Edits to an antibody Fv against a bacterial DUF2188 domain-containing protein

The target is a bacterial DUF2188 domain-containing protein: MGKNQHIVPQGDRWGVKGEGNSKCTSLHDTQKEAIDAGRDIAQNQQSELLIHGADGKIREKNSYGNDPFPPRG

The starting Fv, numbered sequentially along its heavy (H:) and light (L:) chains, is: VH: QVQLVQSGAEVKKPGSSVKVSCKASGYSFTKSRISWVRQAPGQGLEYLGIIILSLDFANYNEKFKGRVTITADKSTSTAYMELSSLRSEDTAVYYCARQPRDEENLEELKQVWGQGTMVTVSS VL: DVVMTQSPLSLPVTLGQPASISCRSSQSLLFGNGPVELYWFQQRPGQSPRRLIYEGSNRESGVPDRFSGSGSGTDFTLKISRVEAEDVGVYYCMQAGANPVTFGQGTKLEIK

The two are predicted to dock like this:
């Protein structure tokens, strides 16, 4: 199971941040772009994607880790 | 009961910095979000930024780019807002507010505000 | 930045009568399938603000049911069904969907 991915506001942009990391992995001009990038990471790592609003509140949580035969448990 | 107690009023010269503290009496500090809002005399509310303590992550209103730093000390349940390169336009009451958790009961979901800290910048 | 425009800016009301405050955003506050990102605050004279309404229409715990929020998209309304003396203060709307968070200019409610 990989790290959960957080979509967070960062300045005038949106960041993809691995849970437990101090910095964003990438920054994007729009929330949609950040969500798309974070989804790809969470899907590949079979983890969760947590999407935060501008006030930091979790708006949406998507799980990708419920495969009965994960590649690497 | 959750309370936020802020540090006392400050008088500062232009070009200096101020650091306002916001102490939570609180058992849920490490899972909370603490926002900072200011209000110039006779004016409306202006958002400065937020710290998401579960992520150790802060975000800032880009209007204040590079001048605002929001931090926290989990061992003392205290959040801090530092504003640098002060100008007379930064004269305001500064508030901290604890945002409710999405998953808590209504009493723990209640938004709580500090009493405000007057910062006066005079030249 | 999303601009939040309130009207009126000054609202004198007779005790016991209804009051209505309008808030318009410069863009839609519907973000995905989530709730609308519109909030209402009250600031009584000399006090810190307090949240009255969250996510468009939900009353905060301890807020009297004479307060209600409604609206959608870009147009929102805070209503007070019967104004009481304790309702004097300034009311702000706030959006939290777009970055950064922004407030309306405030509406000062006074008793005639």
């Amino acid at each position: 199971m990989g790290k959960n991915q957080h979509i967070v506001p960062q300045g005038d942009r949106w960041g993809v941040k691995g849970e437990g990391n101090s910095k964003c992995t990438s920054l994007h001009d729009t929330q949609k772009e950040a969500i798309d990038a974070g989804r790809d990471i969470a899907q590949n790592q079979q983890s969760e994607l947590l999407i935060h609003g501008a006030d930091g509140k979790i708006r949406e949580k998507n799980s990708y880790g419920n495969d009965p035969f994960p590649p690497r448990g | 009961q959750v309370q936020l107690v802020q540090s006392g009023a400050e008088v500062k010269k232009p070009g200096s910095s101020v650091k306002v503290s916001c102490k939570a009496s609180g058992y849920s500090f490490t899972k909370s979000r603490i926002s900072w809002v200011r209000q110039a005399p006779g004016q409306g509310l202006e958002y400065l930024g937020i710290i998401i303590l579960s992520l150790d992550f802060a975000n800032y209103n880009e209007k204040f780019k590079g001048r605002v730093t929001i931090t926290a000390d989990k061992s003392t349940s205290t959040a801090y807002m530092e504003l640098s390169s002060l100008r007379s336009e930064d004269t305001a009451v500064y508030y901290c507010a604890r945002q409710p958790r999405d998953e808590e009961n209504l009493e723990e979901l209640k938004q709580v505000w500090g009493q405000g800290t007057m910062v006066t910048v005079s030249s | 930045d999303v601009v939040m425009t309130q009207s009126p800016l000054s609202l004198p009301v007779t005790l016991g009568q209804p009051a209505s405050i309008s808030c318009r955003s410069s863009q839609s506050l519907l973000f995905g399938n989530g709730p609308v990102e519109l909030y209402w605050f009250q600031q009584r004279p000399g006090q810190s603000p307090r949240r009255l309404i969250y996510e468009g229409s939900n009353r905060e715990s301890g807020v009297p049911d004479r307060f209600s929020g409604s609206g959608s998209g870009t147009d929102f309304t805070l209503k007070i069904s019967r104004v009481e003396a304790e309702d004097v203060g300034v009311y702000y709307c706030m959006q939290a969907g777009a970055n950064p968070v922004t407030f309306g200019q405030g509406t000062k409610l006074e008793i005639k």

All structures and binding outcomes here are computational predictions, and none comes from an assay.

The first edit, H:L55T, is predicted to hurt binding. In the starting Fv, which is the initial working design, this CDR-H2 leucine rests against target H6, and its backbone hydrogen-bonds to target K17. The mutant cannot be placed reliably, but the shorter, more polar threonine probably covers H6 less well.

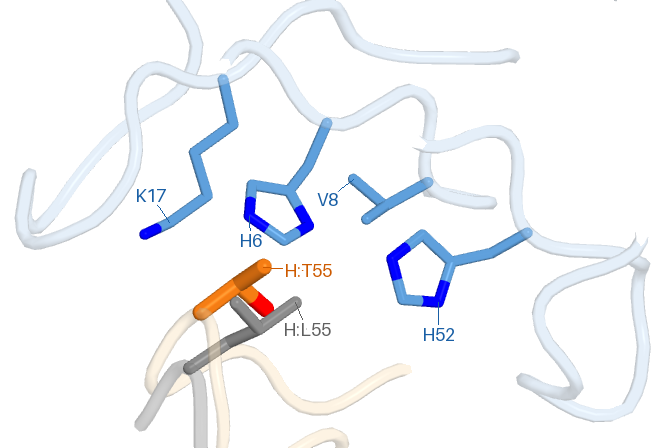
H:L55T near target H6, V8, K17 and H52, with the old side chain gray, the new one orange and target residues blue. Each close-up shows one of several predicted models, with close polar atoms joined by dashes; the text goes by what most predictions agree on, which may be fewer bonds.

Carrying H:D102E, the binder is expected to bind like the working design. The CDR-H3 aspartate only grazes target K57, and the longer glutamate finds no lasting contact. The aspartate is retained.

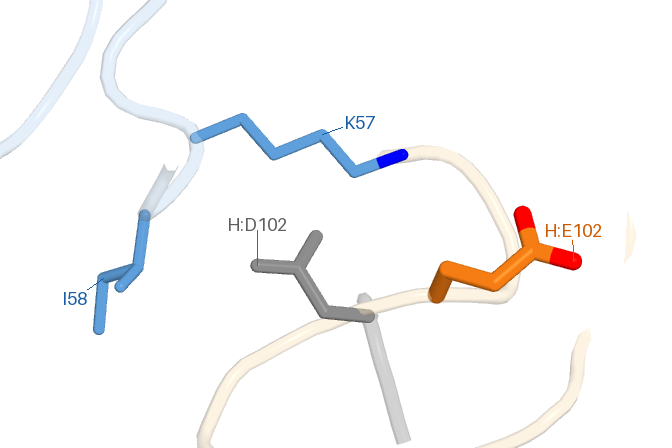
H:D102E with target K57 and I58.

The L:V101H mutant shows greatly reduced predicted binding. The CDR-L3 valine lies against target loop residues A54 and D55. No dependable pose emerges for histidine, whose larger, polar ring may not fit so close to the loop.

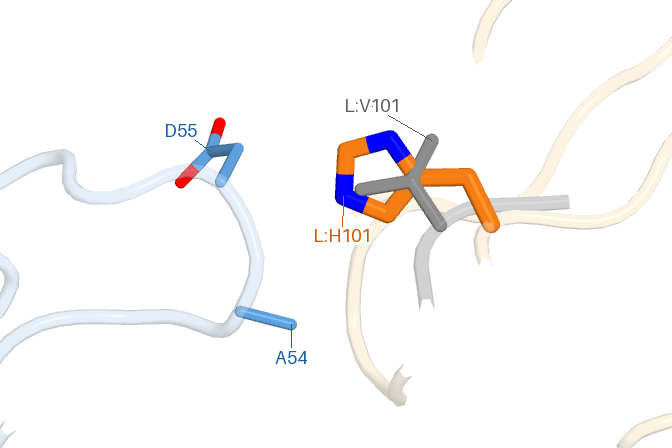
L:V101H with target A54 and D55.

Compared with the working design, the binder carrying H:L55F shows a loss of computed affinity. Its placement is uncertain, so the fate of the leucine's contact with target H6 is unknown. Phenylalanine is also hydrophobic, which suggests that shape matters here as well as polarity.

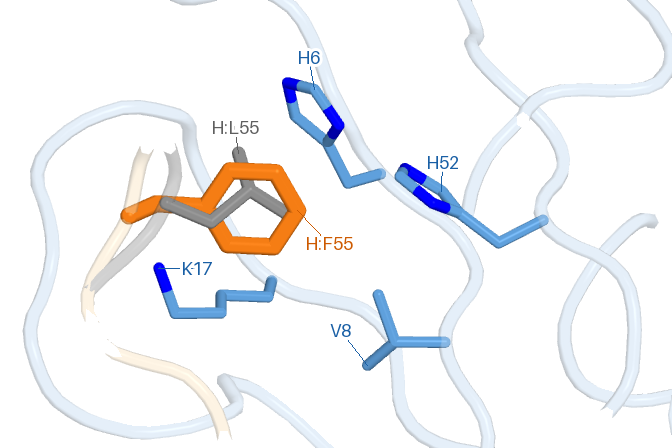
H:L55F with target H6, V8, K17 and H52.

The H:F57S mutant is modelled to bind about as tightly as the working design and is not kept. The CDR-H2 phenylalanine covers target V8, Q10, K17 and C24, whereas serine hydrogen-bonds to Q10. L:N99 also loses its contacts with target R13 and W14. The new bond may compensate in part, but the contacts do not explain why so much packing is dispensable.

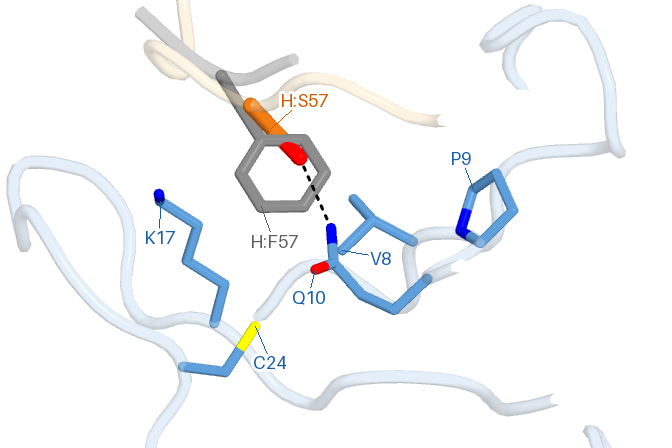
H:F57S with target V8, Q10, K17 and C24.

Adding H:D102Y and L:A96W together is predicted to weaken binding. H:D102 scarcely meets target K57, while L:A96 in CDR-L3 sits against target D55 and shares a backbone hydrogen bond with target A54. Tryptophan could crowd that close approach, but the mutant has no reliable pose, and neither edit can be blamed alone.

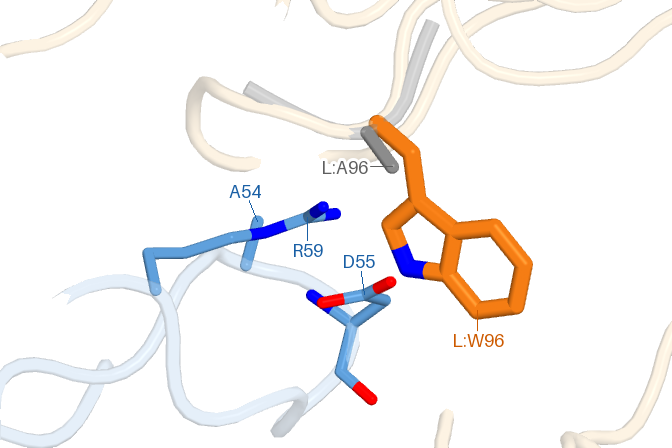
L:A96W with target A54, D55 and R59.

H:R101Q seems to help modelled binding and enters the working design. The CDR-H3 arginine has no steady partner, whereas glutamine hydrogen-bonds to the backbone of target G56 and rests on target I58. H:R33 gains a salt bridge to target D55, although H:E62 loses contact with target G11. A shorter, neutral amide plausibly settles beside the positive target K57 more easily than arginine does.

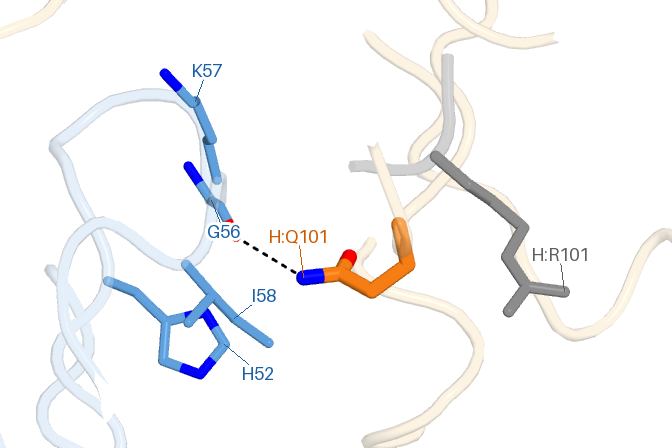
H:R101Q with target G56, K57 and I58.

With L:A96R, the binder is predicted to bind worse than the new working design, and it adopts a different pose. The alanine's contacts with target A54 and D55 give way to a salt bridge with target D12 and a backbone hydrogen bond to target R13, whose like charge lies nearby. The original arrangement may leave room only for a small residue.

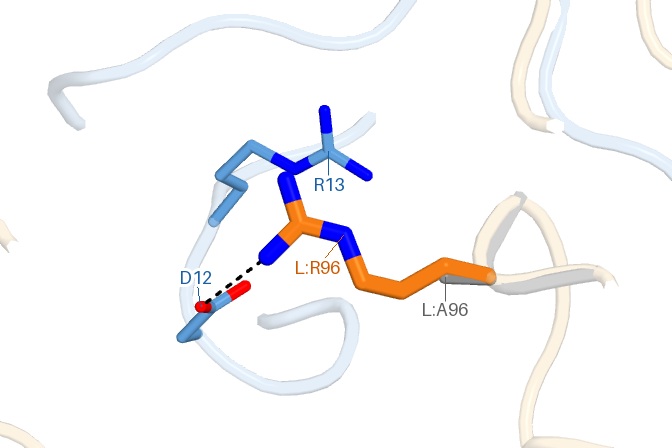
L:A96R with target D12 and R13, the old binder laid onto the new pose.

The H:R33K mutant shows reduced binding in the prediction. The CDR-H1 arginine holds target D55 through a salt bridge and a hydrogen bond to its backbone, and lies along target G56 and K57. Lysine keeps only the G56 contact, and the links from H:Q101 to G56 and from H:E103 to K57 disappear. New contacts elsewhere, to target K17, I58 and R59, apparently fail to compensate. Positive charge alone seems insufficient.

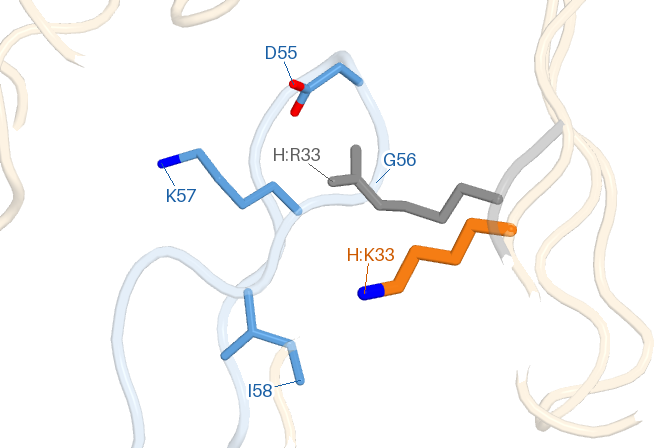
H:R33K with target D55, G56, K57 and I58.

Relative to the working design, H:E103Q brings essentially no change in computed affinity and is left out. The CDR-H3 glutamate forms a salt bridge with target K57, which glutamine merely brushes. The bridge may be worth little, or its loss may be offset as H:E62 meets target G11 and the L:G97 backbone bonds to target R59.

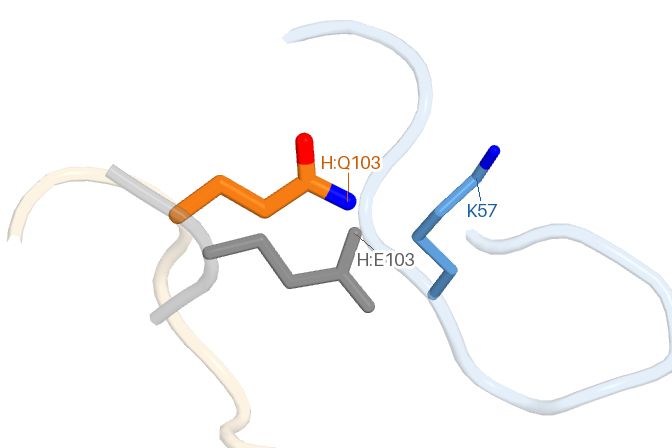
H:E103Q with target K57.

The H:L55W mutant is predicted to bind far less tightly than the working design. Leucine fits against target H6, while tryptophan yields no trustworthy pose. Together with threonine and phenylalanine, this suggests a site suited to a medium-sized aliphatic side chain.

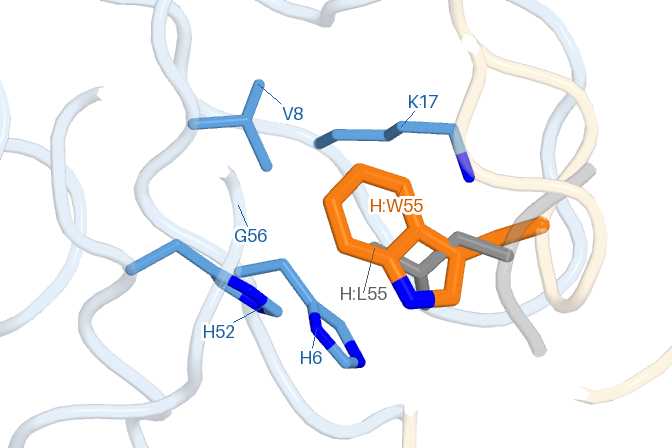
H:L55W with target H6, V8, K17 and H52.

Adding H:R33Y is expected to make little difference to binding, so arginine stays. Tyrosine gives up the bonds to target D55 but remains against target G56 and K57, and it hydrogen-bonds to the backbone of target I58. As with lysine, the H:Q101 bond to G56 and the H:E103 bridge are lost. Here, however, H:I52 reaches target H52, H:Q99 meets K57 and L:Y39 bonds to target R59, which may balance the losses.

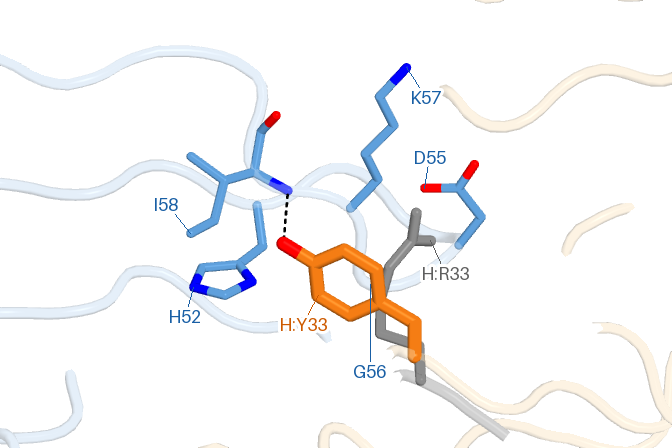
H:R33Y with target H52, D55, G56, K57 and I58.

L:N99P is predicted to help binding and is carried forward. The CDR-L3 asparagine touches target P9 and W14 and hydrogen-bonds to the backbone of target G11. Proline gives up that bond but extends the packing to target D12 and A54. H:E62 regains G11 and no longer sits close to the like charge of D12, while L:P35 and L:Y39 engage target R59. The compact ring probably suits this surface and may also stiffen the binder loop.

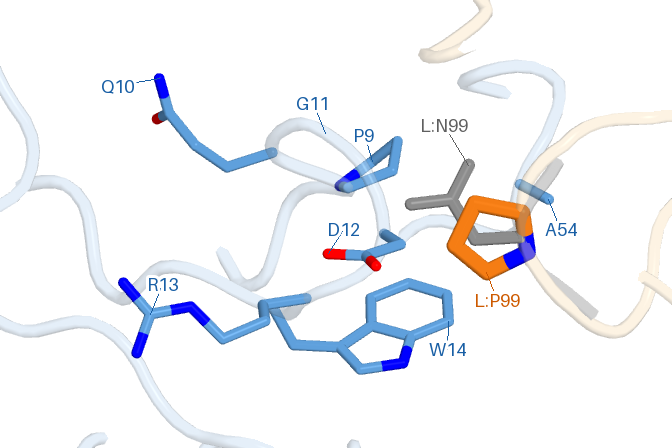
L:N99P with target P9, G11, D12, W14 and A54.

Carrying both H:R33V and L:G97I, the binder is modelled to bind far better than the working design, and both edits are kept. Valine retains only the arginine's contact with target G56, while the CDR-L3 isoleucine, like the glycine before it, just skims target W14 and A54. H:Q99 now hydrogen-bonds to target D55 and lies against target K57, H:I52 gains target H52, and L:P35 leaves target R59. Removing the long arginine may let its neighbours move closer, but neither edit is tested alone, so the gain belongs to the pair.

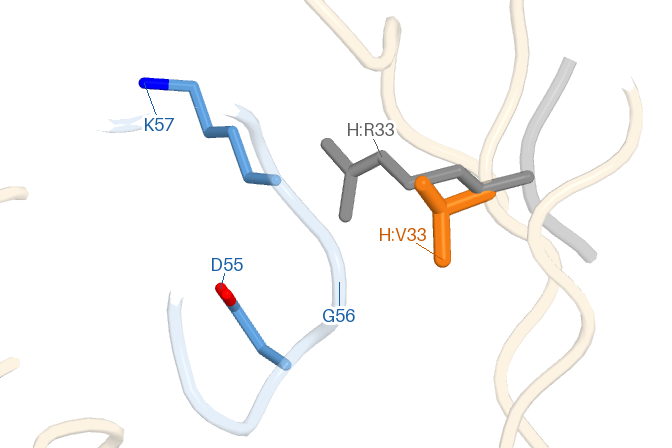
H:R33V with target D55, G56 and K57.

The H:Q99S mutant shows roughly unchanged predicted binding and is not adopted. Serine at this CDR-H3 position loses the hydrogen bond to target D55 but still touches target K57. That lysine also gains contact with H:V33 and comes near the like charge of L:R51. The D55 bond appears dispensable.

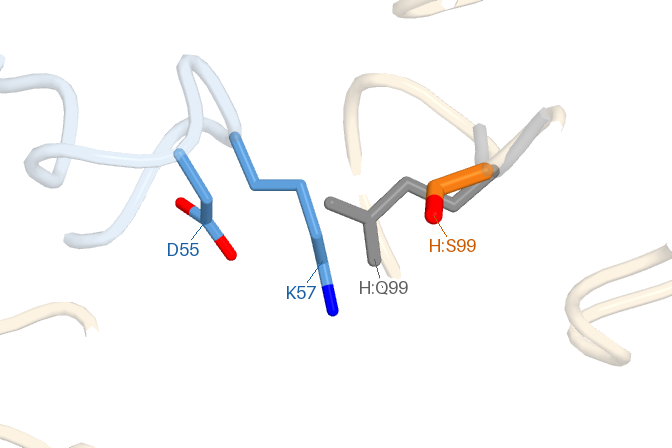
H:Q99S with target D55 and K57.

Against the working design, the binder carrying H:Q99I shows about the same computed affinity, and glutamine remains. Isoleucine keeps the contact with target K57 without bonding to target D55. Nearby, H:Q101 exchanges one hydrogen bond to target I58 for another, H:D102 and H:E103 lose their salt bridges to target K61 and K57, and H:E103 approaches target L50 and the like-charged E19. Packing against K57, common to all three residues at H:99, may matter more than polarity.

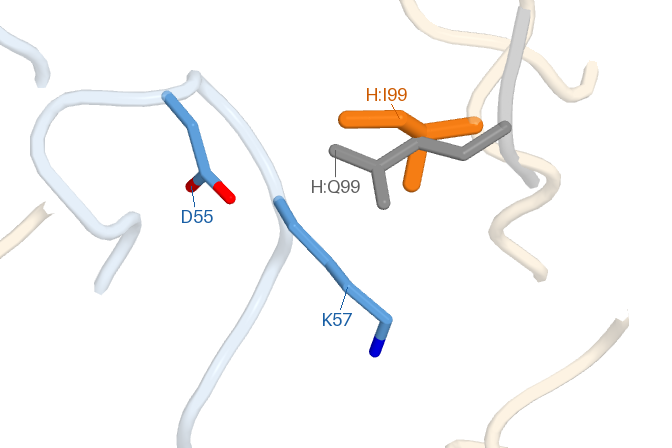
H:Q99I with target D55 and K57.

The L:P99W mutant is expected to bind less tightly than the working design. Tryptophan touches target G11 and A54 but loses the proline's contacts with target P9, D12 and W14. H:E62 also parts from G11 and D12, although H:N59 gains a hydrogen bond to the P9 backbone. The bulky indole probably cannot nestle where proline does.

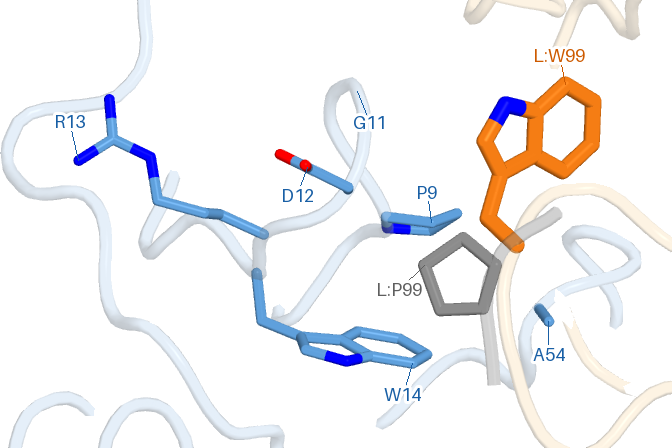
L:P99W with target P9, G11, D12, W14 and A54.

The best design overall carries H:R33V, H:R101Q, L:G97I and L:N99P. It is predicted to bind far better than the start, with a confidently modelled interface.

Its sequence is: VH: QVQLVQSGAEVKKPGSSVKVSCKASGYSFTKSVISWVRQAPGQGLEYLGIIILSLDFANYNEKFKGRVTITADKSTSTAYMELSSLRSEDTAVYYCARQPQDEENLEELKQVWGQGTMVTVSS VL: DVVMTQSPLSLPVTLGQPASISCRSSQSLLFGNGPVELYWFQQRPGQSPRRLIYEGSNRESGVPDRFSGSGSGTDFTLKISRVEAEDVGVYYCMQAIAPPVTFGQGTKLEIK

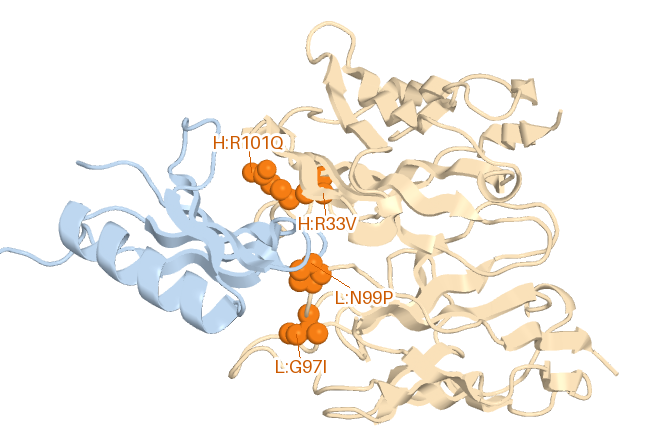
The final complex, with the target pale blue, the binder pale orange and side chains that differ from the start as orange spheres.

The predictions favor compact side chains around the target loop from A54 to I58. L:A96, L:V101, H:I50, H:I52 and H:V33 line this loop, although the valine is supported only in combination with L:I97. Neutral glutamine is preferred to arginine at H:101, where it ends up paired with the backbone of target I58. Elsewhere, the models favor proline at L:99 against target P9 and W14, and leucine at H:55 against target H6.

Acidic binder residues face target K57, R59 and K61, but the bridges from H:D102 and H:E103 can be traded for other contacts at little predicted cost, and H:57 and H:99 tolerate the replacements tried. The predictions argue against threonine or aromatic rings at H:55, lysine at H:33, arginine at L:96, tryptophan at L:99 and histidine at L:101. At these positions, close fit appears to count for more than added bulk or charge.